# Side-chain substitutions in a minibinder against a Microbacterium recombinase-domain protein

A phenylalanine, its ring set on a helix near leucine and methionine side chains, distinguishes the site examined here. The target is a resolvase/invertase-type recombinase catalytic domain-containing protein from Microbacterium, possibly represented by a single domain. The binder has 75 residues in three helices.

Target sequence: MYSFALDQYGGSAQAWGRALAHREVADAIATLEQAGATLVSLVDATDWRSEGFRALHEMLARVRDDTGAQVGSLRIRQWELEGSE

Starting binder: PTKEEIKQILRNAIEDWDEMQRTIPFDEDMAFIRELMAEYGPDDPILVAFLSALQGAVGDIEGIKRRLRGAIAAI

Predicted structure:
């Protein structure tokens, strides 16, 4: 069965390439958002334990913030793909 | 956008990731967690979960970069 995405964009190489690029960027965003949600859960779990875990909490909060910034960057690339029509 | 513009947008995304990897020291963070595991026990469920999450993120980033490069080649 031919997929909806392939039918929709099977007309020109440029349209197909834009759809592929958009899908890959969207998948990347979803992957990083899931990783960030996992880190949020772990950071919350460690907040009250010990001085060593407080240092771990601070390190992982930094990683969460940096991962979020990367999601923002990817959303800019996604906008470029959409706005460059 | 032109085919070349689409490719450049994806190259820029890969460059953003490469810059992020240079600024987020995943290897040092995992080494720190392993040091805590030596101190608190290698089976501490919180430390195991954190190490697993970081290892997963590294794998996810490499997979994403590979898919973006594949898209550039296909376009």
């Amino acid at each position: 069965m031919y997929s909806f995405a392939l039918d929709q964009y099977g007309g020109s190489a440029q349209a197909w390439g834009r759809a592929l690029a958009h899908r890959e960027v969207a998948d990347a965003i979803a992957t990083l958002e899931q990783a960030g949600a996992t880190l949020v859960s772990l950071v919350d779990a460690t907040d009250w334990r010990s001085e060593g875990f407080r240092a771990l909490h601070e390190m992982l909060a930094r990683v969460r913030d940096d991962t979020g910034a990367q999601v923002g960057s990817l959303r800019i690339r996604q906008w470029e793909l959409e706005g460059s029509e | 956008p032109t085919k070349e513009e689409i490719k450049q947008i994806l190259r820029n995304a890969i460059e953003d990731w490469d810059e992020m990897q240079r600024t987020i020291p995943f290897d040092e963070d995992m080494a720190f967690i392993r040091e805590l595991m030596a101190e608190y026990g290698p089976d501490d469920p919180i430390l195991v979960a954190f190490l697993s999450a970081l290892q997963g993120a590294v794998g996810d980033i490499e997979g994403i970069k590979r898919r973006l490069r594949g898209a550039i080649a296909a376009i």

Nothing is measured in a laboratory: the structures are computed, and each effect is judged from the predicted interface. Every variant is built on and compared with the incumbent, the best design up to that point.

## Helix 1, the following loop and neighbouring positions

M20S+L68P is evaluated for its effect on binding, and the predicted call is strongly unfavorable. In the starting design, binder Met20 in helix 1 rests against target Gln70, and binder Leu68 in helix 3 against target Glu24. The variant cannot be placed reliably on the target. Proline may disrupt helix 3 while serine gives up packing, but their effects are not separated. The starting design remains the incumbent.

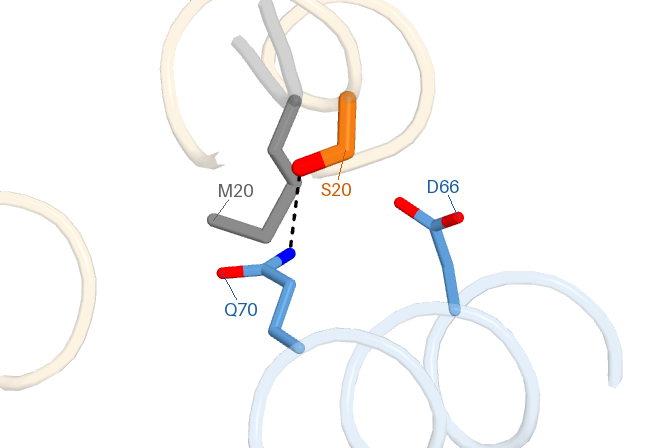
M20S near target Asp66 and Gln70, with the old side chain gray, the new one orange and target residues blue. In every panel, a dashed line is a polar contact in that particular model; the description keeps to bonds found in a majority of the models.

The binder with I9T+I33Q is predicted to underperform the incumbent and is set aside. In binder helix 1, Thr9 keeps isoleucine's contacts with target Arg77 and Leu81 but loses Glu80. In helix 2, Gln33 fails to replace the packing of Ile33 on target Leu56 and Met59, and nearby contacts with target Arg62 disappear. A polar amide probably suits that nonpolar patch poorly, although either substitution could contribute.

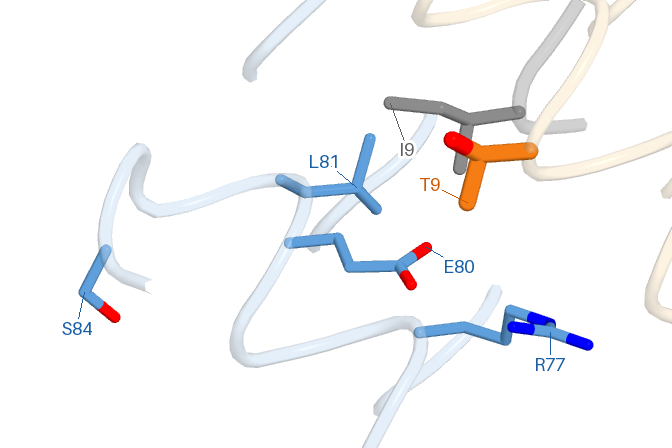
I9T with target Arg77, Glu80, Leu81 and Ser84.

The A13V+L36E variant is essentially no different from the incumbent in predicted binding and is not kept. Binder Val13 in helix 1 settles against target Leu74 and Arg77, which alanine only grazes. In helix 2, Glu36 gives up leucine's contact with target Leu56. The gain and loss may cancel, or both may be minor.

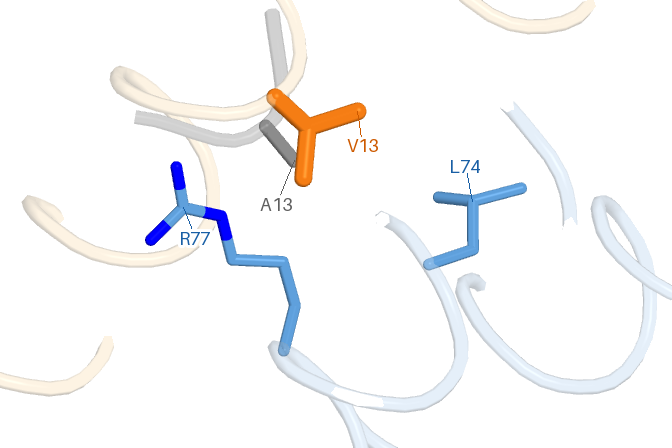
A13V beside target Leu74 and Arg77.

With I24T in place, the modelled binder appears to outbind the incumbent by a wide margin. In the loop after binder helix 1, Ile24 presses a hydrocarbon side chain against target Asp66, whereas Thr24 forms a hydrogen bond with it. Giving the carboxylate a hydroxyl partner plausibly explains the gain, though packing also shifts elsewhere, with binder Phe26 reaching target Val63. This variant becomes the incumbent.

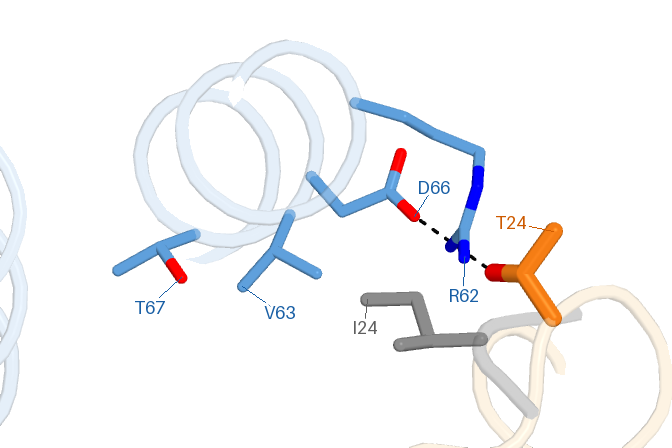
I24T with target Arg62, Val63, Asp66 and Thr67.

## Helix 3 and the wider packing surface

The predicted verdict on A71E is sharply reduced binding, so alanine stays. Binder Ala71, near the end of helix 3, lies against target Leu20, and with glutamate there the complex has no dependable arrangement. A spot that fits a methyl group against leucine probably cannot accommodate the added length, the charge, or both.

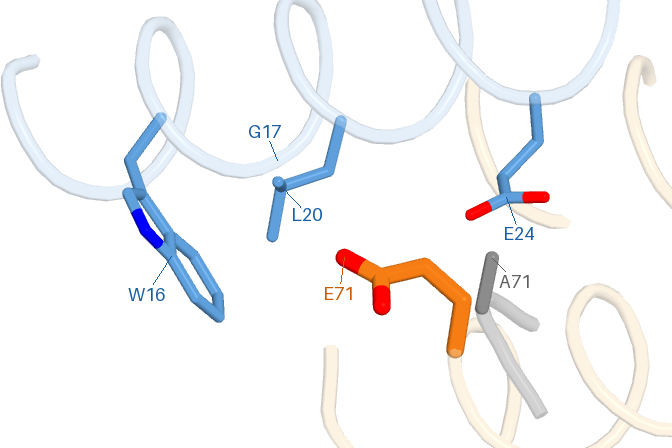
A71E near target Trp16, Gly17, Leu20 and Glu24.

For A13F+Y40N, the computed call on binding is unfavorable, and the incumbent stands. Binder Phe13 covers target Gln70, Ser73, Leu74 and Arg77, far more than alanine reaches. In helix 2, however, Asn40 only brushes target Phe53, where Tyr40 packs. Losing that aromatic pairing may outweigh the added contact, although the bulk of Phe13 could itself be a cost.

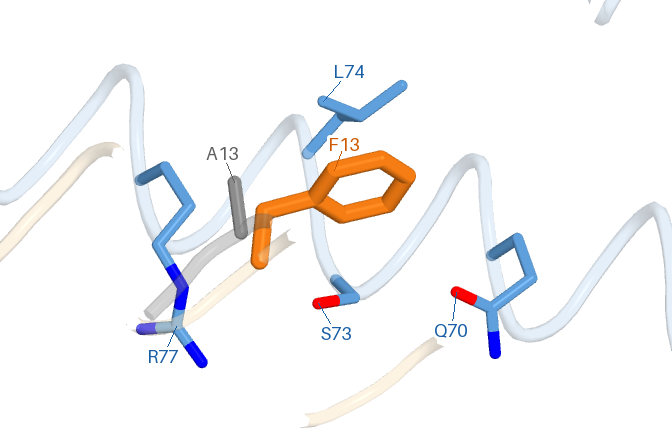
A13F with target Gln70, Ser73, Leu74 and Arg77.

The binder with L54E+A74F is expected to underperform the incumbent severely and is dropped. Both helix 3 positions go from marginal contact to packing, binder Glu54 on target Val63 and binder Phe74 on target Trp16. Meanwhile, binder Met20, Phe26 and Ile33 lose contacts. Placing a carboxylate among target Leu39, Met59 and Val63 is a likely penalty, but it is not tested alone.

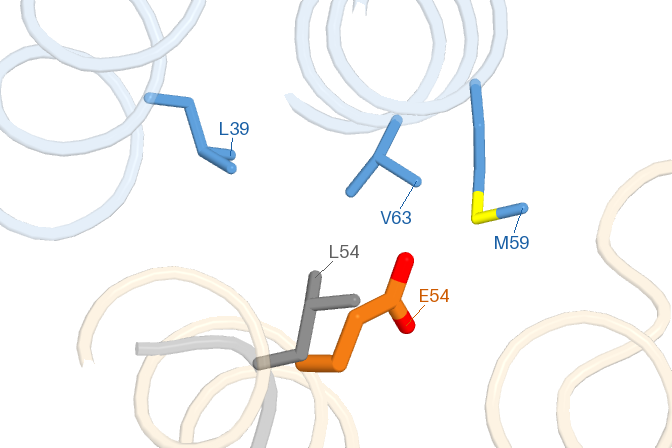
L54E among target Leu39, Met59 and Val63.

The I9L+L47D variant is about level with the incumbent in modelled binding and is not adopted. Binder Leu9 retains target Glu80 and Leu81 but releases Arg77, while binder Asp47 in helix 3 loses leucine's contact with target Phe53. These contacts seem dispensable in this setting.

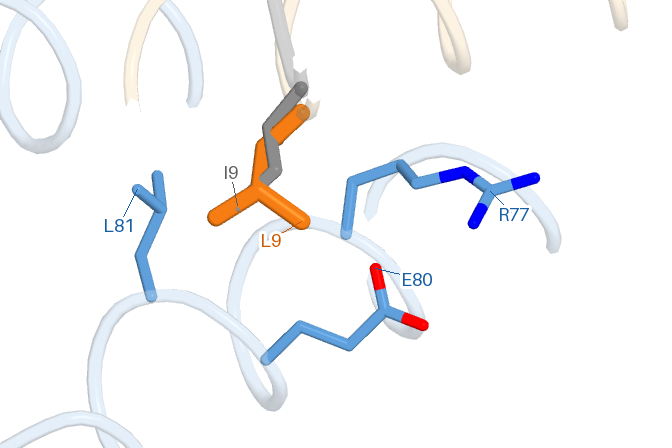
I9L beside target Arg77, Glu80 and Leu81.

With W17L+A57L in place, the binder is predicted to outbind the incumbent. Binder Leu17 in helix 1 meets target Gln70, as tryptophan does. In helix 3, Ala57 skims only target Ala35, whereas Leu57 also lightly touches target Leu32, Leu39, Val63 and Thr67. Binder Met20 gains target Thr67, and binder Leu54 gains target Met59. Redistributing nonpolar bulk may improve the fit, but neither substitution can be credited alone. Both are carried forward.

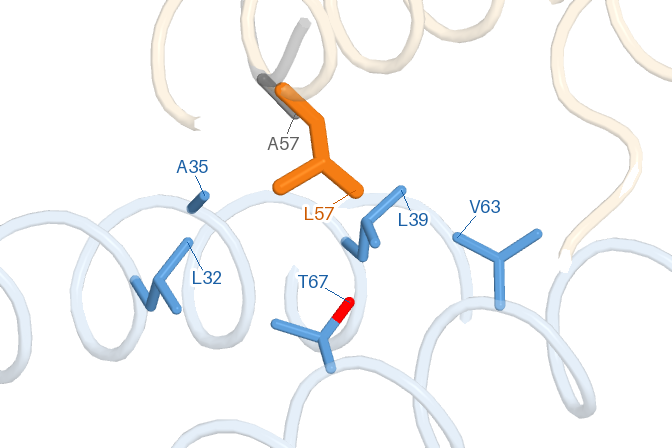
A57L with target Leu32, Ala35, Leu39, Val63 and Thr67.

The computed verdict on F50L is essentially unchanged binding, and the incumbent is retained. Binder Phe50 in helix 3 contacts target Leu42, Val43, Trp48 and Leu60, while leucine contacts target Leu42, Leu56 and Leu60. This hydrophobic patch apparently does not require an aromatic ring.

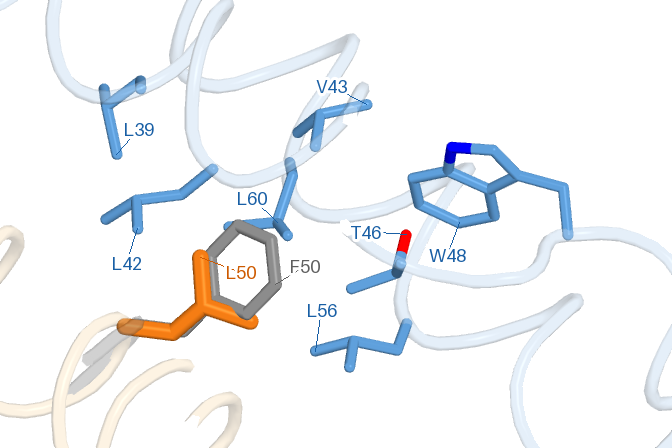
F50L among target Leu42, Val43, Trp48, Leu56 and Leu60.

A53M+L68A is assessed for its effect on binding, and the predicted call is neutral. In binder helix 3, Met53 packs against target Leu39, which alanine scarcely reaches, and Ala68 gives up target Glu24. The tolerance of alanine suggests that lost leucine packing alone does not account for the M20S+L68P result. Neither substitution is kept.

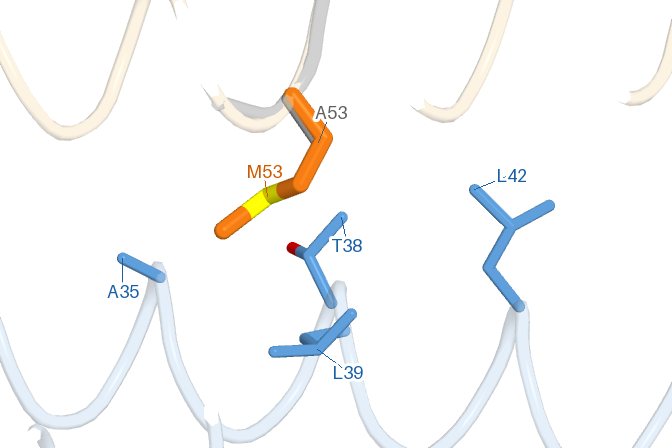
A53M near target Ala35, Thr38, Leu39 and Leu42.

## The amino terminus and the face of helix 3

The binder with P1W+L57N is predicted to fall far below the incumbent and is discarded. Binder Pro1 makes a backbone hydrogen bond to target Gln14 and lies against Arg18 and Leu81; tryptophan trades these for packing and a hydrogen bond at target Ser84. Binder Asn57 replaces leucine's light contacts with a hydrogen bond to target Thr67. That bond may not repay the cost of placing an amide in largely nonpolar surroundings, though the tryptophan could share the blame.

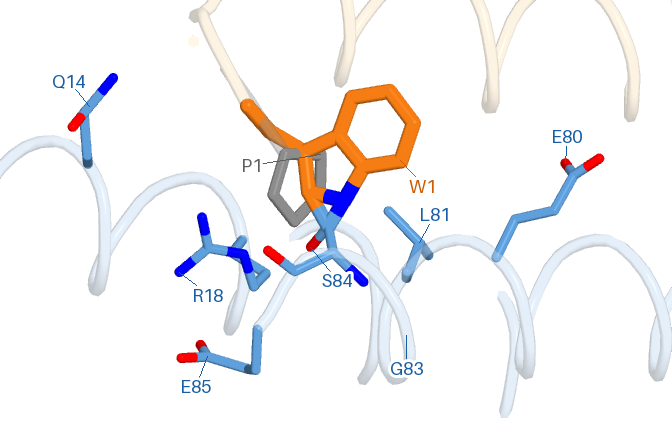
P1W with target Gln14, Arg18, Leu81 and Ser84.

The T2S+F50A variant is predicted to be a stronger binder than the incumbent. At binder position 2, serine and threonine alike only graze target Gln14. Binder Ala50 keeps target Leu60 but relinquishes Leu42, Val43 and Trp48. Nearby, binder Tyr40 gains a hydrogen bond to target Ser50, binder Asp44 a salt bridge to target Arg49, and binder Leu36 a contact with target Gly52. Removing the ring may let this region seat differently, in a way leucine does not, but F50A is not isolated. Both substitutions enter the incumbent.

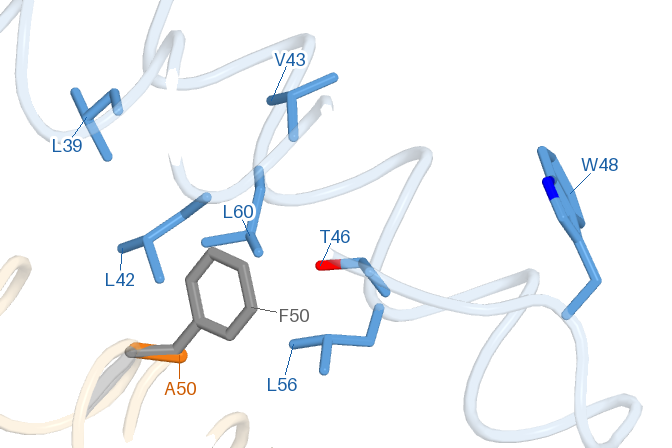
F50A among target Leu42, Val43, Trp48, Leu56 and Leu60.

With P1M in place, the modelled binder appears to match the incumbent, which keeps its proline. Binder Met1 touches target Leu81 but lacks proline's contacts with target Gln14 and Arg18. The terminal hydrogen bond therefore seems to contribute little.

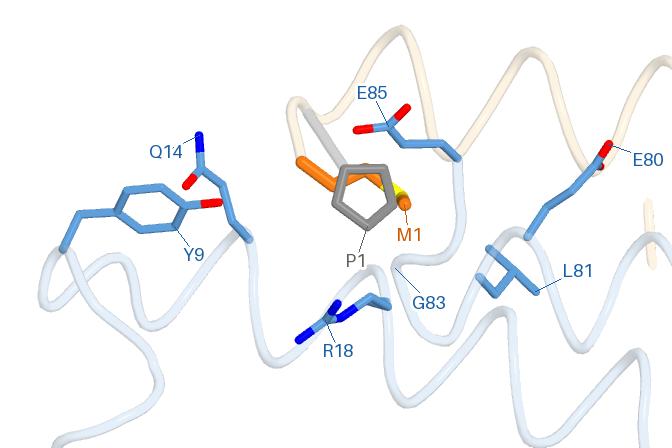
P1M near target Gln14, Arg18 and Leu81.

## Salt bridges and peripheral contacts

The predicted verdict on D16E+D29N is little change in binding, and the pair is not retained. Binder Glu16 in helix 1 preserves aspartate's salt bridge to target Arg77. In helix 2, Asn29 stays against target Met59 but, being uncharged, loses the bridge to target Arg62. Such a bridge may add little if water competes for both partners.

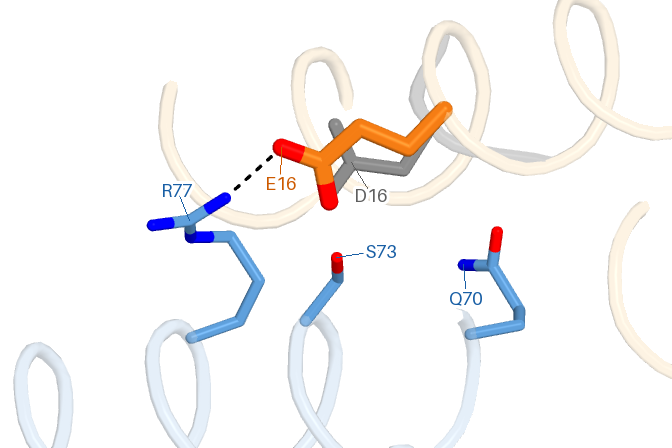
D16E with target Gln70, Ser73 and Arg77.

For P1L, the computed call on binding is neutral, so proline again stays. Like methionine, binder Leu1 holds target Leu81 while losing Gln14 and Arg18. This tolerance points toward Asn57 as the liability in P1W+L57N, without clearing the bulkier tryptophan.

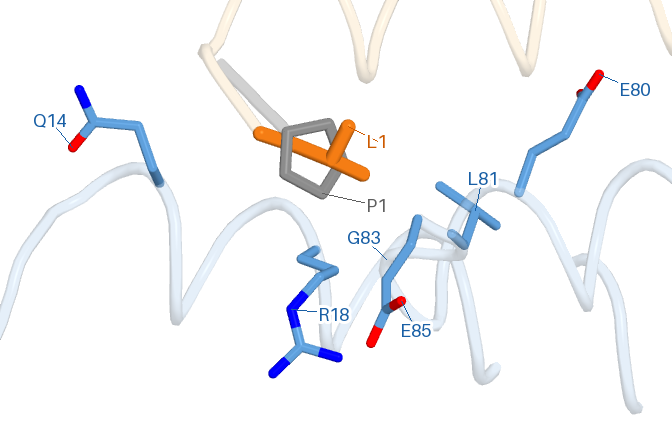
P1L beside target Gln14, Arg18 and Leu81.

The binder with D29N+I46L is expected to match the incumbent and does not replace it. Binder Leu46, at the start of helix 3, keeps isoleucine's contacts with target Thr46 and Phe53 and adds Ala45. Binder Asn29 again forfeits the bridge to target Arg62 without evident cost, strengthening the inference that it is optional.

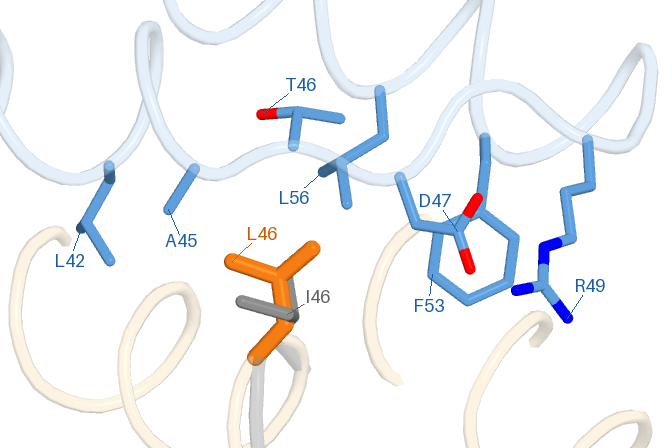
I46L with target Ala45, Thr46, Arg49 and Phe53.

## The whole interface

The best design overall carries T2S+W17L+I24T+F50A+A57L. It ranks far above the starting binder in predicted binding, and its interface is modelled with confidence.

Final binder: PSKEEIKQILRNAIEDLDEMQRTTPFDEDMAFIRELMAEYGPDDPILVAALSALQGLVGDIEGIKRRLRGAIAAI

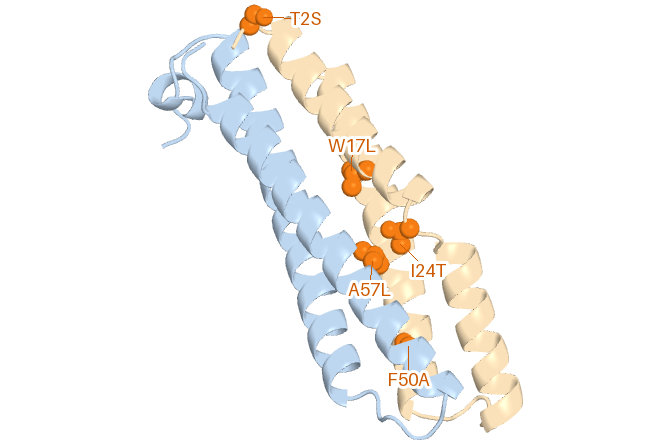
The final complex, with the target pale blue, the binder pale orange and side chains that differ from the start as orange spheres.

The predictions favor a largely nonpolar binding face with selected polar partners. The clearest preference is threonine over isoleucine at binder position 24, where a hydroxyl can bond to target Asp66. Binder Ile9, Met20, Ile33 and Tyr40 supply packing worth preserving, particularly against target Phe53, Leu56 and Met59, although the evidence comes from paired substitutions. Salt bridges join binder Asp16 to target Arg77, binder Asp44 to target Arg49, and binder Arg67 to target Glu24 and Asp27, but their individual value is untested.

Side-chain size needs to suit each location. The predictions favor leucines at binder positions 17 and 57 together, alanine at 50 alongside serine at 2, and alanine at 71 facing target Leu20. Binder positions 1, 29 and 46 tolerate modest changes. The choices to avoid are glutamate at binder position 71 and, on paired evidence, proline within helix 3 and charged or polar side chains at 33, 54 and 57, where the target offers mostly hydrocarbon.